Side-chain replacements in a nanobody modelled against a muconolactone isomerase domain protein

The starting design was a nanobody (VHH) modelled against a bacterial protein containing a muconolactone isomerase domain, where it sat across a surface formed by both helix and strands. All structures and effects described here came from computation, and none was measured in an experiment.

Target sequence: MQLMIVGEHELGRWKEIREKVSRIFNQPPPGVRILHRYATLNGNLTFAIIEAEREEEVAKLMTELSAMSRYTVYPIYEVGEREQAEVVKEESFDSMHGPI

Starting nanobody sequence: QVQLQESGGGLVQAGGSLRLSCAASGRTGIISTMGWFRQAPGKEREFVTAIVTIGGSTNYADSVKGRFTISRDNAKNTAYLQMNSLKPEDTAVYYCAGTRYWSTTLAEDYAYWGQGTQVTVSS

Structure prediction before any mutation:
């Protein structure tokens, strides 16, 4: 499953934690692969795209991150390939735009 | 929109047990954490416990550790609070709450709230 991890950081918090967060992402739980990581220039938001095989490995990662700041996890899929016309619908995440 | 509905409150003698339920309906997939808060008369609302939907990680306030257990039935979108060894100081209105955030104890992080259920513990 592919997930988007969004961090919402109080002013100055990202600077305090970014090195510790990076160490966590450099050694992810087994079955978790880090695809991309971004931060806004002011550090108020961070984004990570991951692939995960099991929910318990996601929970291990998120438990460590959530000790330091506020995080939300979204299941995601790649948009832009029409050959994936049968899209798995996850009612939980996007009510404004269907990805199909 | 998410709606939360508590049930299971009531009157119980000290040392007794009670089980609360919180059923979530609507767009429940935006909830990452379901929690319980309580408010006694004349006091501020306080965190009791929470459970994360993915993986089932739990948090407990120190005042309830070992006595209260939170669990979740993901198929029913329902969280349960088993309250054992109840004390008069557990008397409060208990609120179910939901948040998009992974595991938080801060009431201001919870966007969705039930109407509350009264728990009264008599001696």
């Amino acid at each position: 499953m592919q997930l988007m991890i969004v961090g919402e950081h109080e002013l100055g918090r990202w600077k305090e934690i970014r090195e510790k967060v990076s160490r966590i992402f450099n050694q992810p739980p087994p079955g978790v692969r880090i695809l991309h990581r971004y931060a806004t220039l002011n550090g108020n938001l961070t984004f990570a795209i991951i692939e995960a095989e099991r929910e318990e490995e996601v929970a291990k990662l998120m438990t460590e991150l959530s000790a330091m700041s506020r995080y939300t996890v979204y299941p995601i899929y790649e948009v832009g390939e029409r050959e994936q016309a049968e899209v798995v619908k996850e009612e939980s995440f996007d009510s404004m735009h269907g990805p199909i | 929109q998410v709606q939360l509905q508590e049930s299971g409150g009531g009157l119980v003698q000290a040392g007794g047990s009670l089980r609360l339920s919180c059923a979530a309906s609507g767009r429940t997939g935006i909830i990452s954490t379901m929690g319980w808060f309580r408010q006694a008369p004349g006091k501020e609302r306080e965190f009791v416990t929470a459970i994360v939907t993915i993986g089932g990680s739990t948090n407990y306030a120190d005042s309830v550790k070992g006595r209260f257990t939170i669990s979740r039935d993901n198929a029913k979108n329902t969280a349960y609070l088993q309250m054992n060894s109840l004390k008069p100081e557990d008397t409060a209105v208990y609120y179910c709450a939901g948040t998009r955030y992974w595991s938080t104890t801060l009431a201001e992080d919870y966007a969705y709230w039930g109407q509350g259920t009264q728990v009264t513990v008599s001696s």

Residues are numbered sequentially along each chain, not by an antibody numbering scheme. Most of the initial contact came from the binder's CDR3 loop. On the strand side, binder R100 formed a salt bridge with target E8 and lay against T72, while binder Y101 hydrogen bonded to E8 and rested on E8 and R70. Binder D109 also met target R70, forming a salt bridge. Binder W102 spanned helix and strand: it touched target A59, M62 and V73, and its backbone hydrogen bonded to S66 and to the backbone of Y71. In CDR2, binder I54 leaned on the target's helical residue E55. Each design was built from, and compared with, the best one so far, called the current lead.

The first design combined S to F at position 32 with R to Y at position 100. Binder S32, in CDR1, had only grazed target V73, whereas R100 had paired with E8 and touched T72. The combination was predicted to be highly damaging, and no reliable binding pose emerged. Tyrosine cannot supply a positive charge to E8, and phenylalanine may have been too bulky beside V73, but the two effects could not be separated.

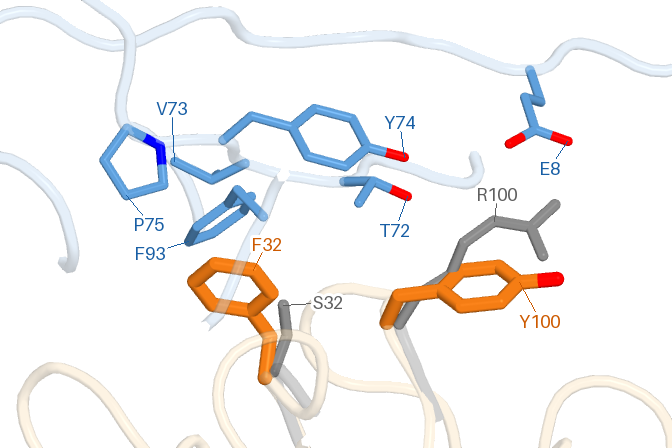
S to F at 32 and R to Y at 100, overlaid on the earlier pose near target E8, T72 and V73, with old side chains gray, new ones orange and target residues blue. Each close-up shows one of several predicted models, with close polar atoms joined by dashes; the text counts only contacts that most of the models share.

The second design replaced only the serine that skimmed target V73, with S to N at position 32. Predicted affinity was much higher, and this design became the current lead. N32 hydrogen bonded to the backbone of V73. Asparagine reaches farther than serine, and its amide probably satisfied a polar group on the strand that the shorter side chain had left unused.

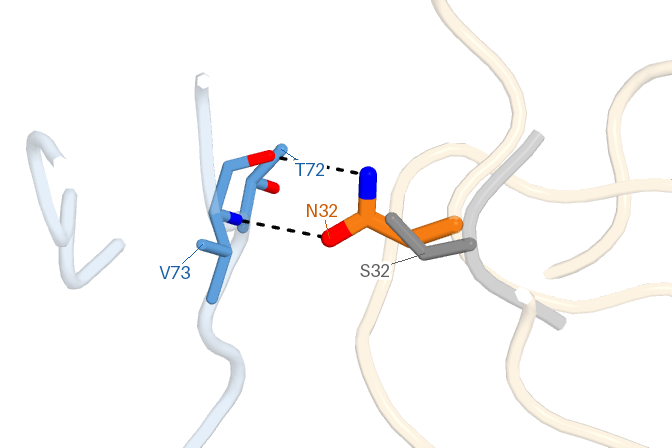
S to N at 32, beside target T72 and V73.

Next came I to Q at position 54 and Y to A at position 101. In the current lead, I54 touched target E55 and V73, and Y101 lay along E8 and R70 with its hydrogen bond to E8. Predicted affinity fell sharply, and the binder could not be placed with confidence. Alanine removed both the ring and its hydroxyl, while glutamine made a hydrophobic contact polar. Either could have been responsible.

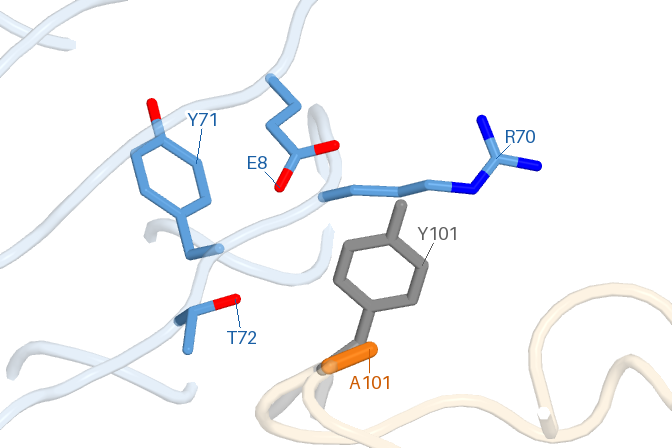
Y to A at 101, overlaid on the earlier pose with target E8, R70, Y71 and T72.

The fourth design carried Y to L at position 101 and L to F at position 106. The tyrosine had engaged target E8 and R70, and the leucine had only brushed R70. These replacements were predicted to be severely damaging. L101 still touched R70 but no longer E8, and F106 found no stable partner. The pose shifted, bringing binder N32 against V73 but costing the W102 backbone bond to S66 and the close packing of D109 with R70. A hydrophobic side chain alone appeared insufficient at 101, although F106 may have contributed.

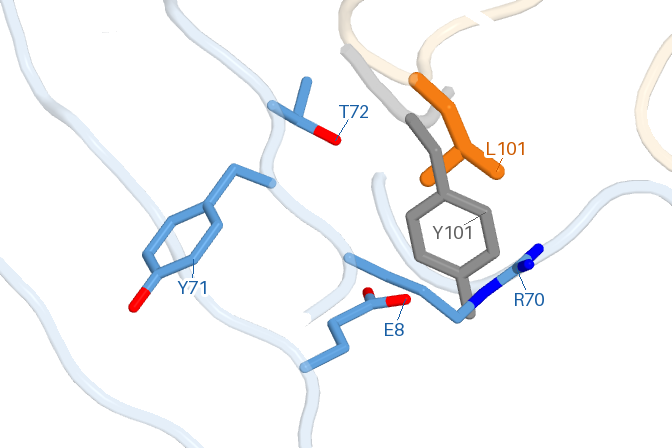
Y to L at 101, with target E8, R70, Y71 and T72.

In the fifth design, N to L at position 32 accompanied W to F at position 102. N32 had bonded to the target V73 backbone, and W102 had covered A59, M62 and V73 while bonding through its backbone to S66 and Y71. The result was a far lower predicted affinity. L32 lay against T72 and V73 without a hydrogen bond. F102 touched A59, M62 and T63 and kept the Y71 bond, but lost V73 and S66, and binder I54 also lost V73. Leucine has no polar group to offer the strand, and the smaller ring probably spanned the site less well.

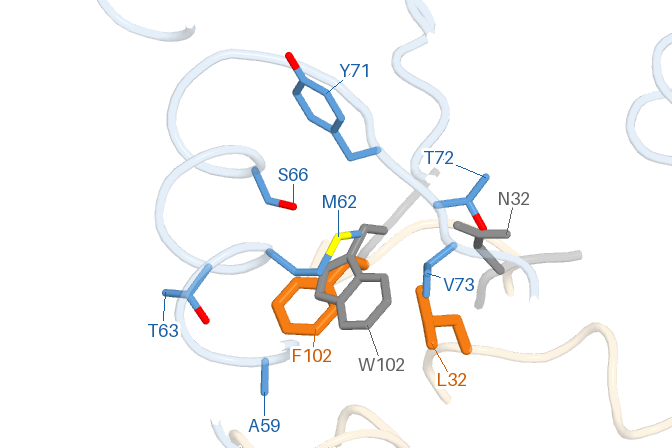
N to L at 32 and W to F at 102, with target A59, M62, S66, Y71 and V73.

The sixth design made a single replacement, Y to R at position 101, where the tyrosine had contacted target E8 and R70. This was predicted to be strongly damaging, leaving no dependable model of the complex. Arginine might in principle pair with E8, but it would also bring positive charge close to R70. The neutral ring probably suited these oppositely charged neighbours better.

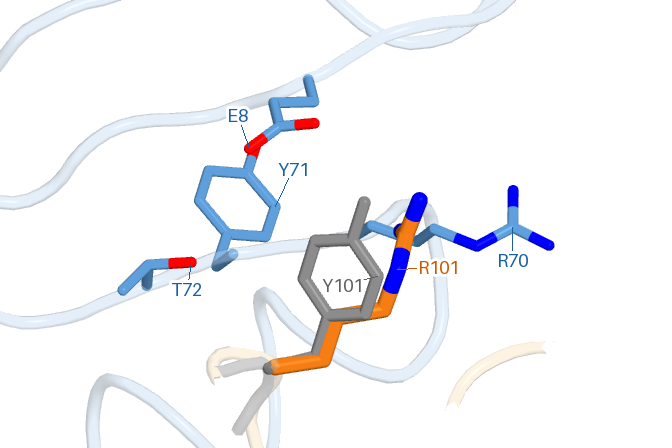
Y to R at 101, overlaid on the earlier pose with target E8, R70, Y71 and T72.

T to G at position 28 was then paired with I to N at position 54. Binder T28 had no persistent target contact, while I54 rested on target E55 and V73. Predicted affinity was much lower, and the pose was again uncertain. As with glutamine earlier, a polar amide at 54 may have been a poor substitute for hydrophobic packing, though glycine could also have loosened CDR1.

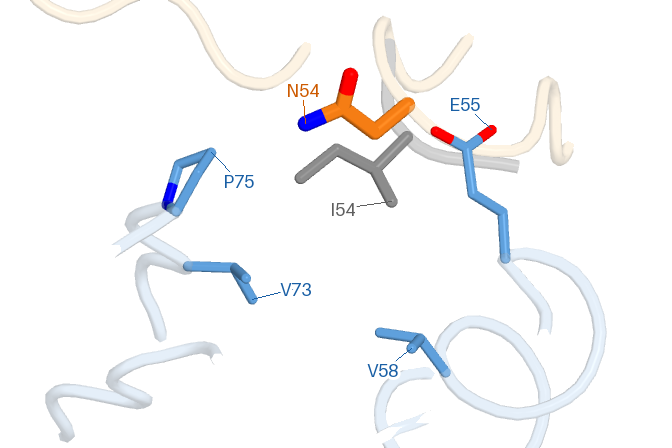
I to N at 54, overlaid on the earlier pose with target E55, V58, V73 and P75.

The eighth design introduced R to K at position 100 and S to G at position 103. In the current lead, R100 formed the salt bridge with target E8 and a backbone hydrogen bond to T72, and S103 made marginal contact with S66. The pair was predicted to be advantageous, and both replacements were carried forward. K100 preserved the arginine's interactions, and G103 had no lasting contact. Lysine evidently sufficed as a partner for E8, but the contacts did not explain the gain.

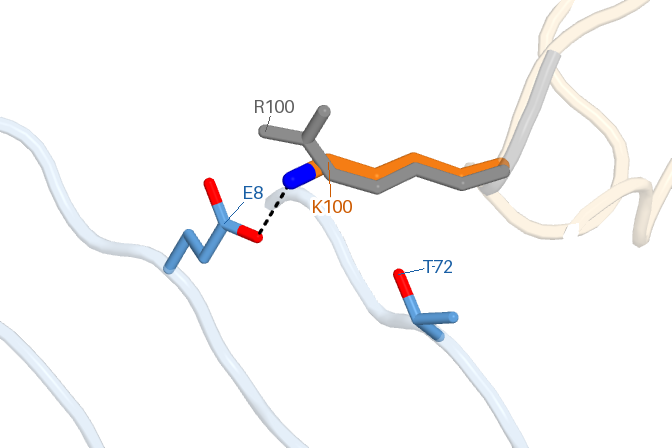
R to K at 100, with target E8 and T72.

The ninth design took K to W at position 100 and D to E at position 109, altering the residues that formed salt bridges with target E8 and R70, respectively. A large drop in predicted affinity followed. E109 maintained its interactions with R70. W100 kept the backbone bond to T72 but lost E8, instead meeting target G98 and P99 in a shifted pose that also brought binder N32 against V73. The added packing apparently did not compensate for the missing charge pair.

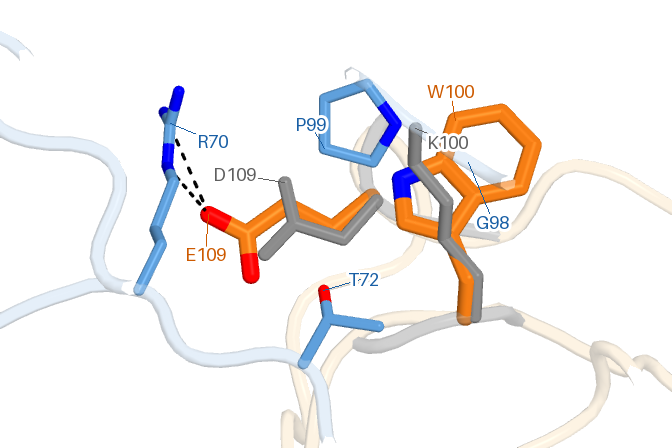
K to W at 100 and D to E at 109, with the old binder overlaid on the new pose near target R70, T72, G98 and P99.

The tenth design combined K to P at position 100 with Y to H at position 101. Both original side chains had bonded to target E8, with further contacts to T72 and R70. Together the replacements were predicted to be very damaging, and no credible pose was obtained. Proline removes the charge and constrains the backbone, and histidine is shorter than tyrosine, so both links to E8 may have been disrupted.

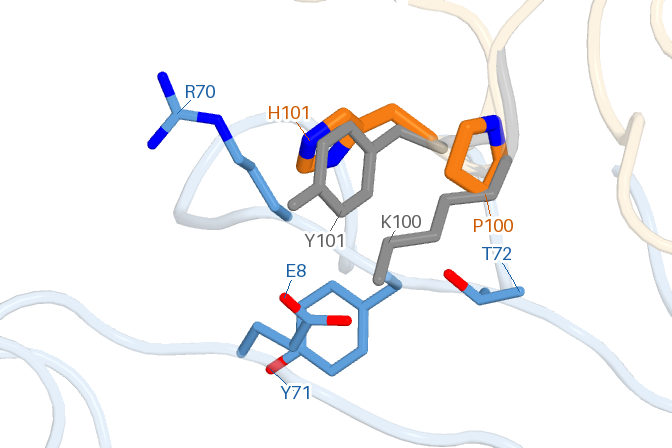
K to P at 100 and Y to H at 101, overlaid on the earlier pose with target E8, R70, Y71 and T72.

Two CDR3 residues without stable target contacts were changed next, by T to S at position 104 and A to E at position 107. Predicted affinity was higher, making this design the current lead. Neither new side chain engaged the target consistently, although binder N32 now also rested against V73. An indirect effect on loop shape or overall charge was possible, but the cause remained unclear.

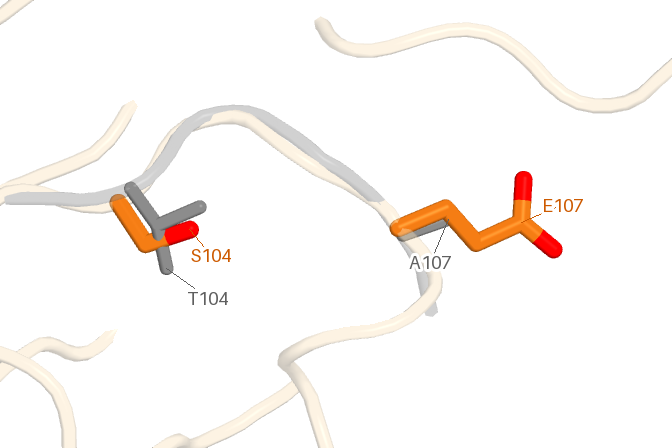
T to S at 104 and A to E at 107, with the old binder overlaid on the new pose and no target residue near enough to be drawn.

The twelfth design contained S to A at position 57 and D to L at position 109. Binder S57 had lightly touched target A59, and D109 had lain against R70 in a salt bridge. The replacements were predicted to be tolerated, with little net change, and were not retained. L109 stayed against R70 without the charge pair, A57 had no regular contact, and binder I54 lost a contact with target V58. The salt bridge to R70 thus appeared dispensable, at least in this combination.

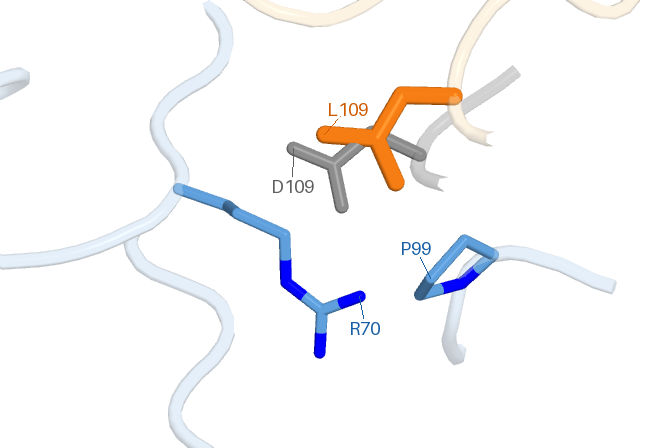
D to L at 109, with target R70 and P99.

K to F at position 100 and Y to F at position 101 followed, replacing the salt bridge and hydrogen bond partners of target E8. Predicted affinity was far lower. F100 touched T72 and kept the backbone bond to it, and F101 still lay on E8 and R70, but neither could form a polar bond with E8. Because the packing largely survived, this pointed to the importance of satisfying that carboxylate, without showing which bond mattered more.

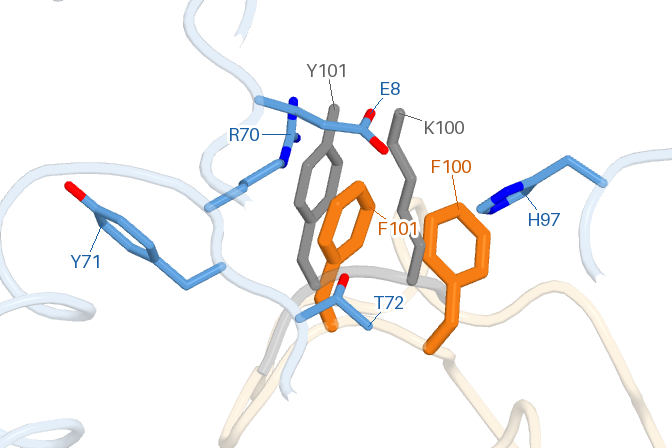
K to F at 100 and Y to F at 101, with target E8, R70, T72 and H97.

The fourteenth design paired K to V at position 100 with D to E at position 109, again at the residues bridging to target E8 and R70. It was predicted to be damaging. V100 kept only the backbone bond to T72, and E109 touched R70 without a salt bridge. Since an earlier design had lost the R70 bridge at little cost, the missing charge at 100 was the likelier cause.

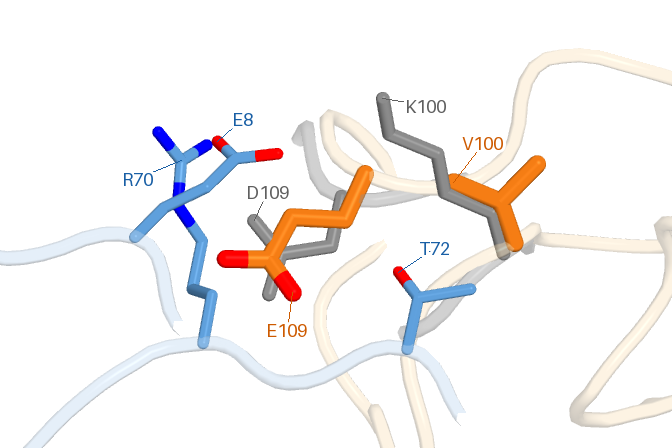
K to V at 100 and D to E at 109, with target E8, R70 and T72.

Another design introduced I to F at position 54 and W to F at position 102. In the current lead, I54 touched target E55, V58 and V73, while W102 covered A59, M62, T63 and V73. Predicted affinity was lower. The pose shifted, and F54 added target L3 and H97 to the isoleucine's contacts. F102 kept its backbone bonds to S66 and Y71 but lost T63 and V73. Reduced coverage at 102 may have outweighed the extra contacts at 54, or the larger F54 may itself have displaced the binder.

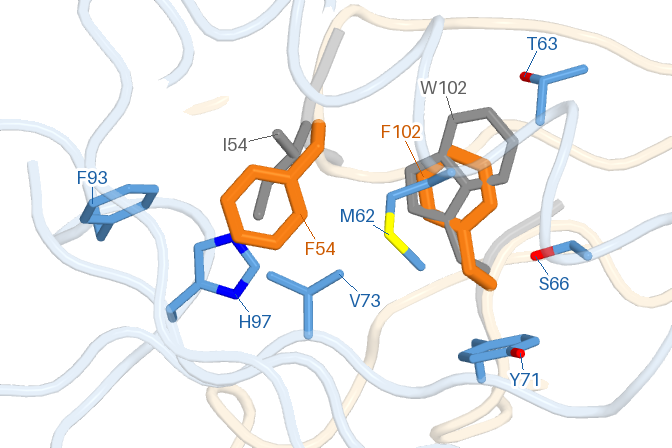
I to F at 54 and W to F at 102, with target residues including M62, T63, S66, V73 and H97.

I to L at position 31 changed a CDR1 residue that had no sustained contact with the target. Predicted affinity was essentially unchanged, and the current lead was kept. L31 likewise found no steady partner, consistent with a conservative exchange outside the main interface.

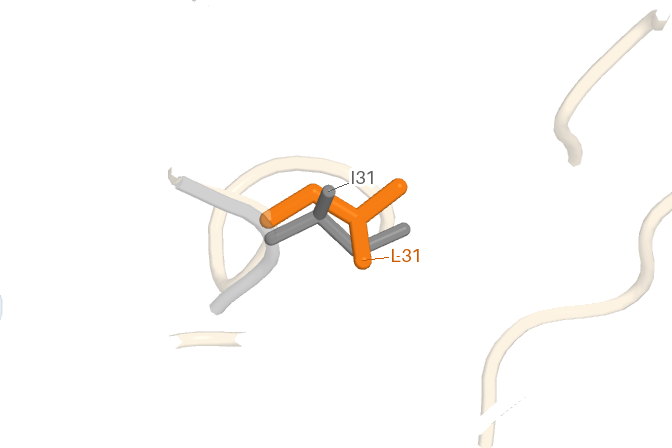
I to L at 31, with no target residue near enough to be drawn.

The best design overall was the eleventh, which carried N32, K100, G103, S104 and E107. Its interface was modelled with confidence, and its predicted affinity was much higher than that of the starting design.

Final nanobody sequence: QVQLQESGGGLVQAGGSLRLSCAASGRTGIINTMGWFRQAPGKEREFVTAIVTIGGSTNYADSVKGRFTISRDNAKNTAYLQMNSLKPEDTAVYYCAGTKYWGSTLEEDYAYWGQGTQVTVSS

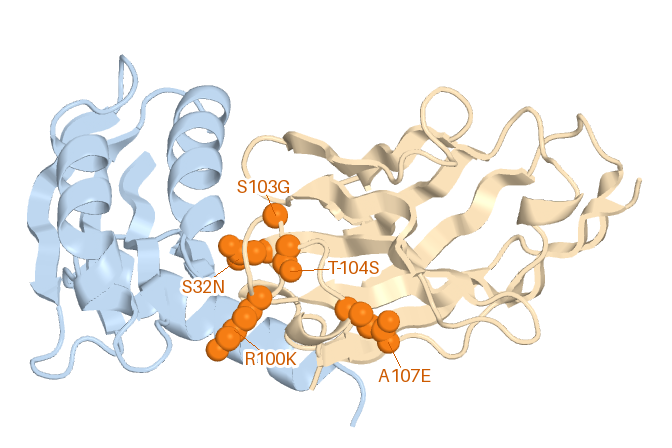
The whole final complex, with the target pale blue, the binder pale orange and side chains that differ from the start shown as orange spheres.

The predictions favored a binder that met the target's strands with specific polar bonds and its helix with hydrophobic bulk. Target E8 was best served by a positive side chain at binder position 100, lysine or arginine, together with tyrosine at 101, whose ring also covered R70. Asparagine at 32, bonding to the backbone of target V73, gave the only gain traceable to a single replacement. Tryptophan was favored at 102 to span target A59, M62, T63 and V73, with its backbone bonded to S66 and Y71. Isoleucine at 54 suited target E55, V58 and V73, beside a backbone bond from binder G55 to E55. The evidence at 54 and 102 came only from paired replacements, and position 109 appeared less demanding, accepting leucine against target R70 in one design. The predictions argued against uncharged residues at 100 and any of the tested substitutes for tyrosine at 101 and, less directly, against large hydrophobic residues at 32, polar amides at 54 and a smaller ring at 102.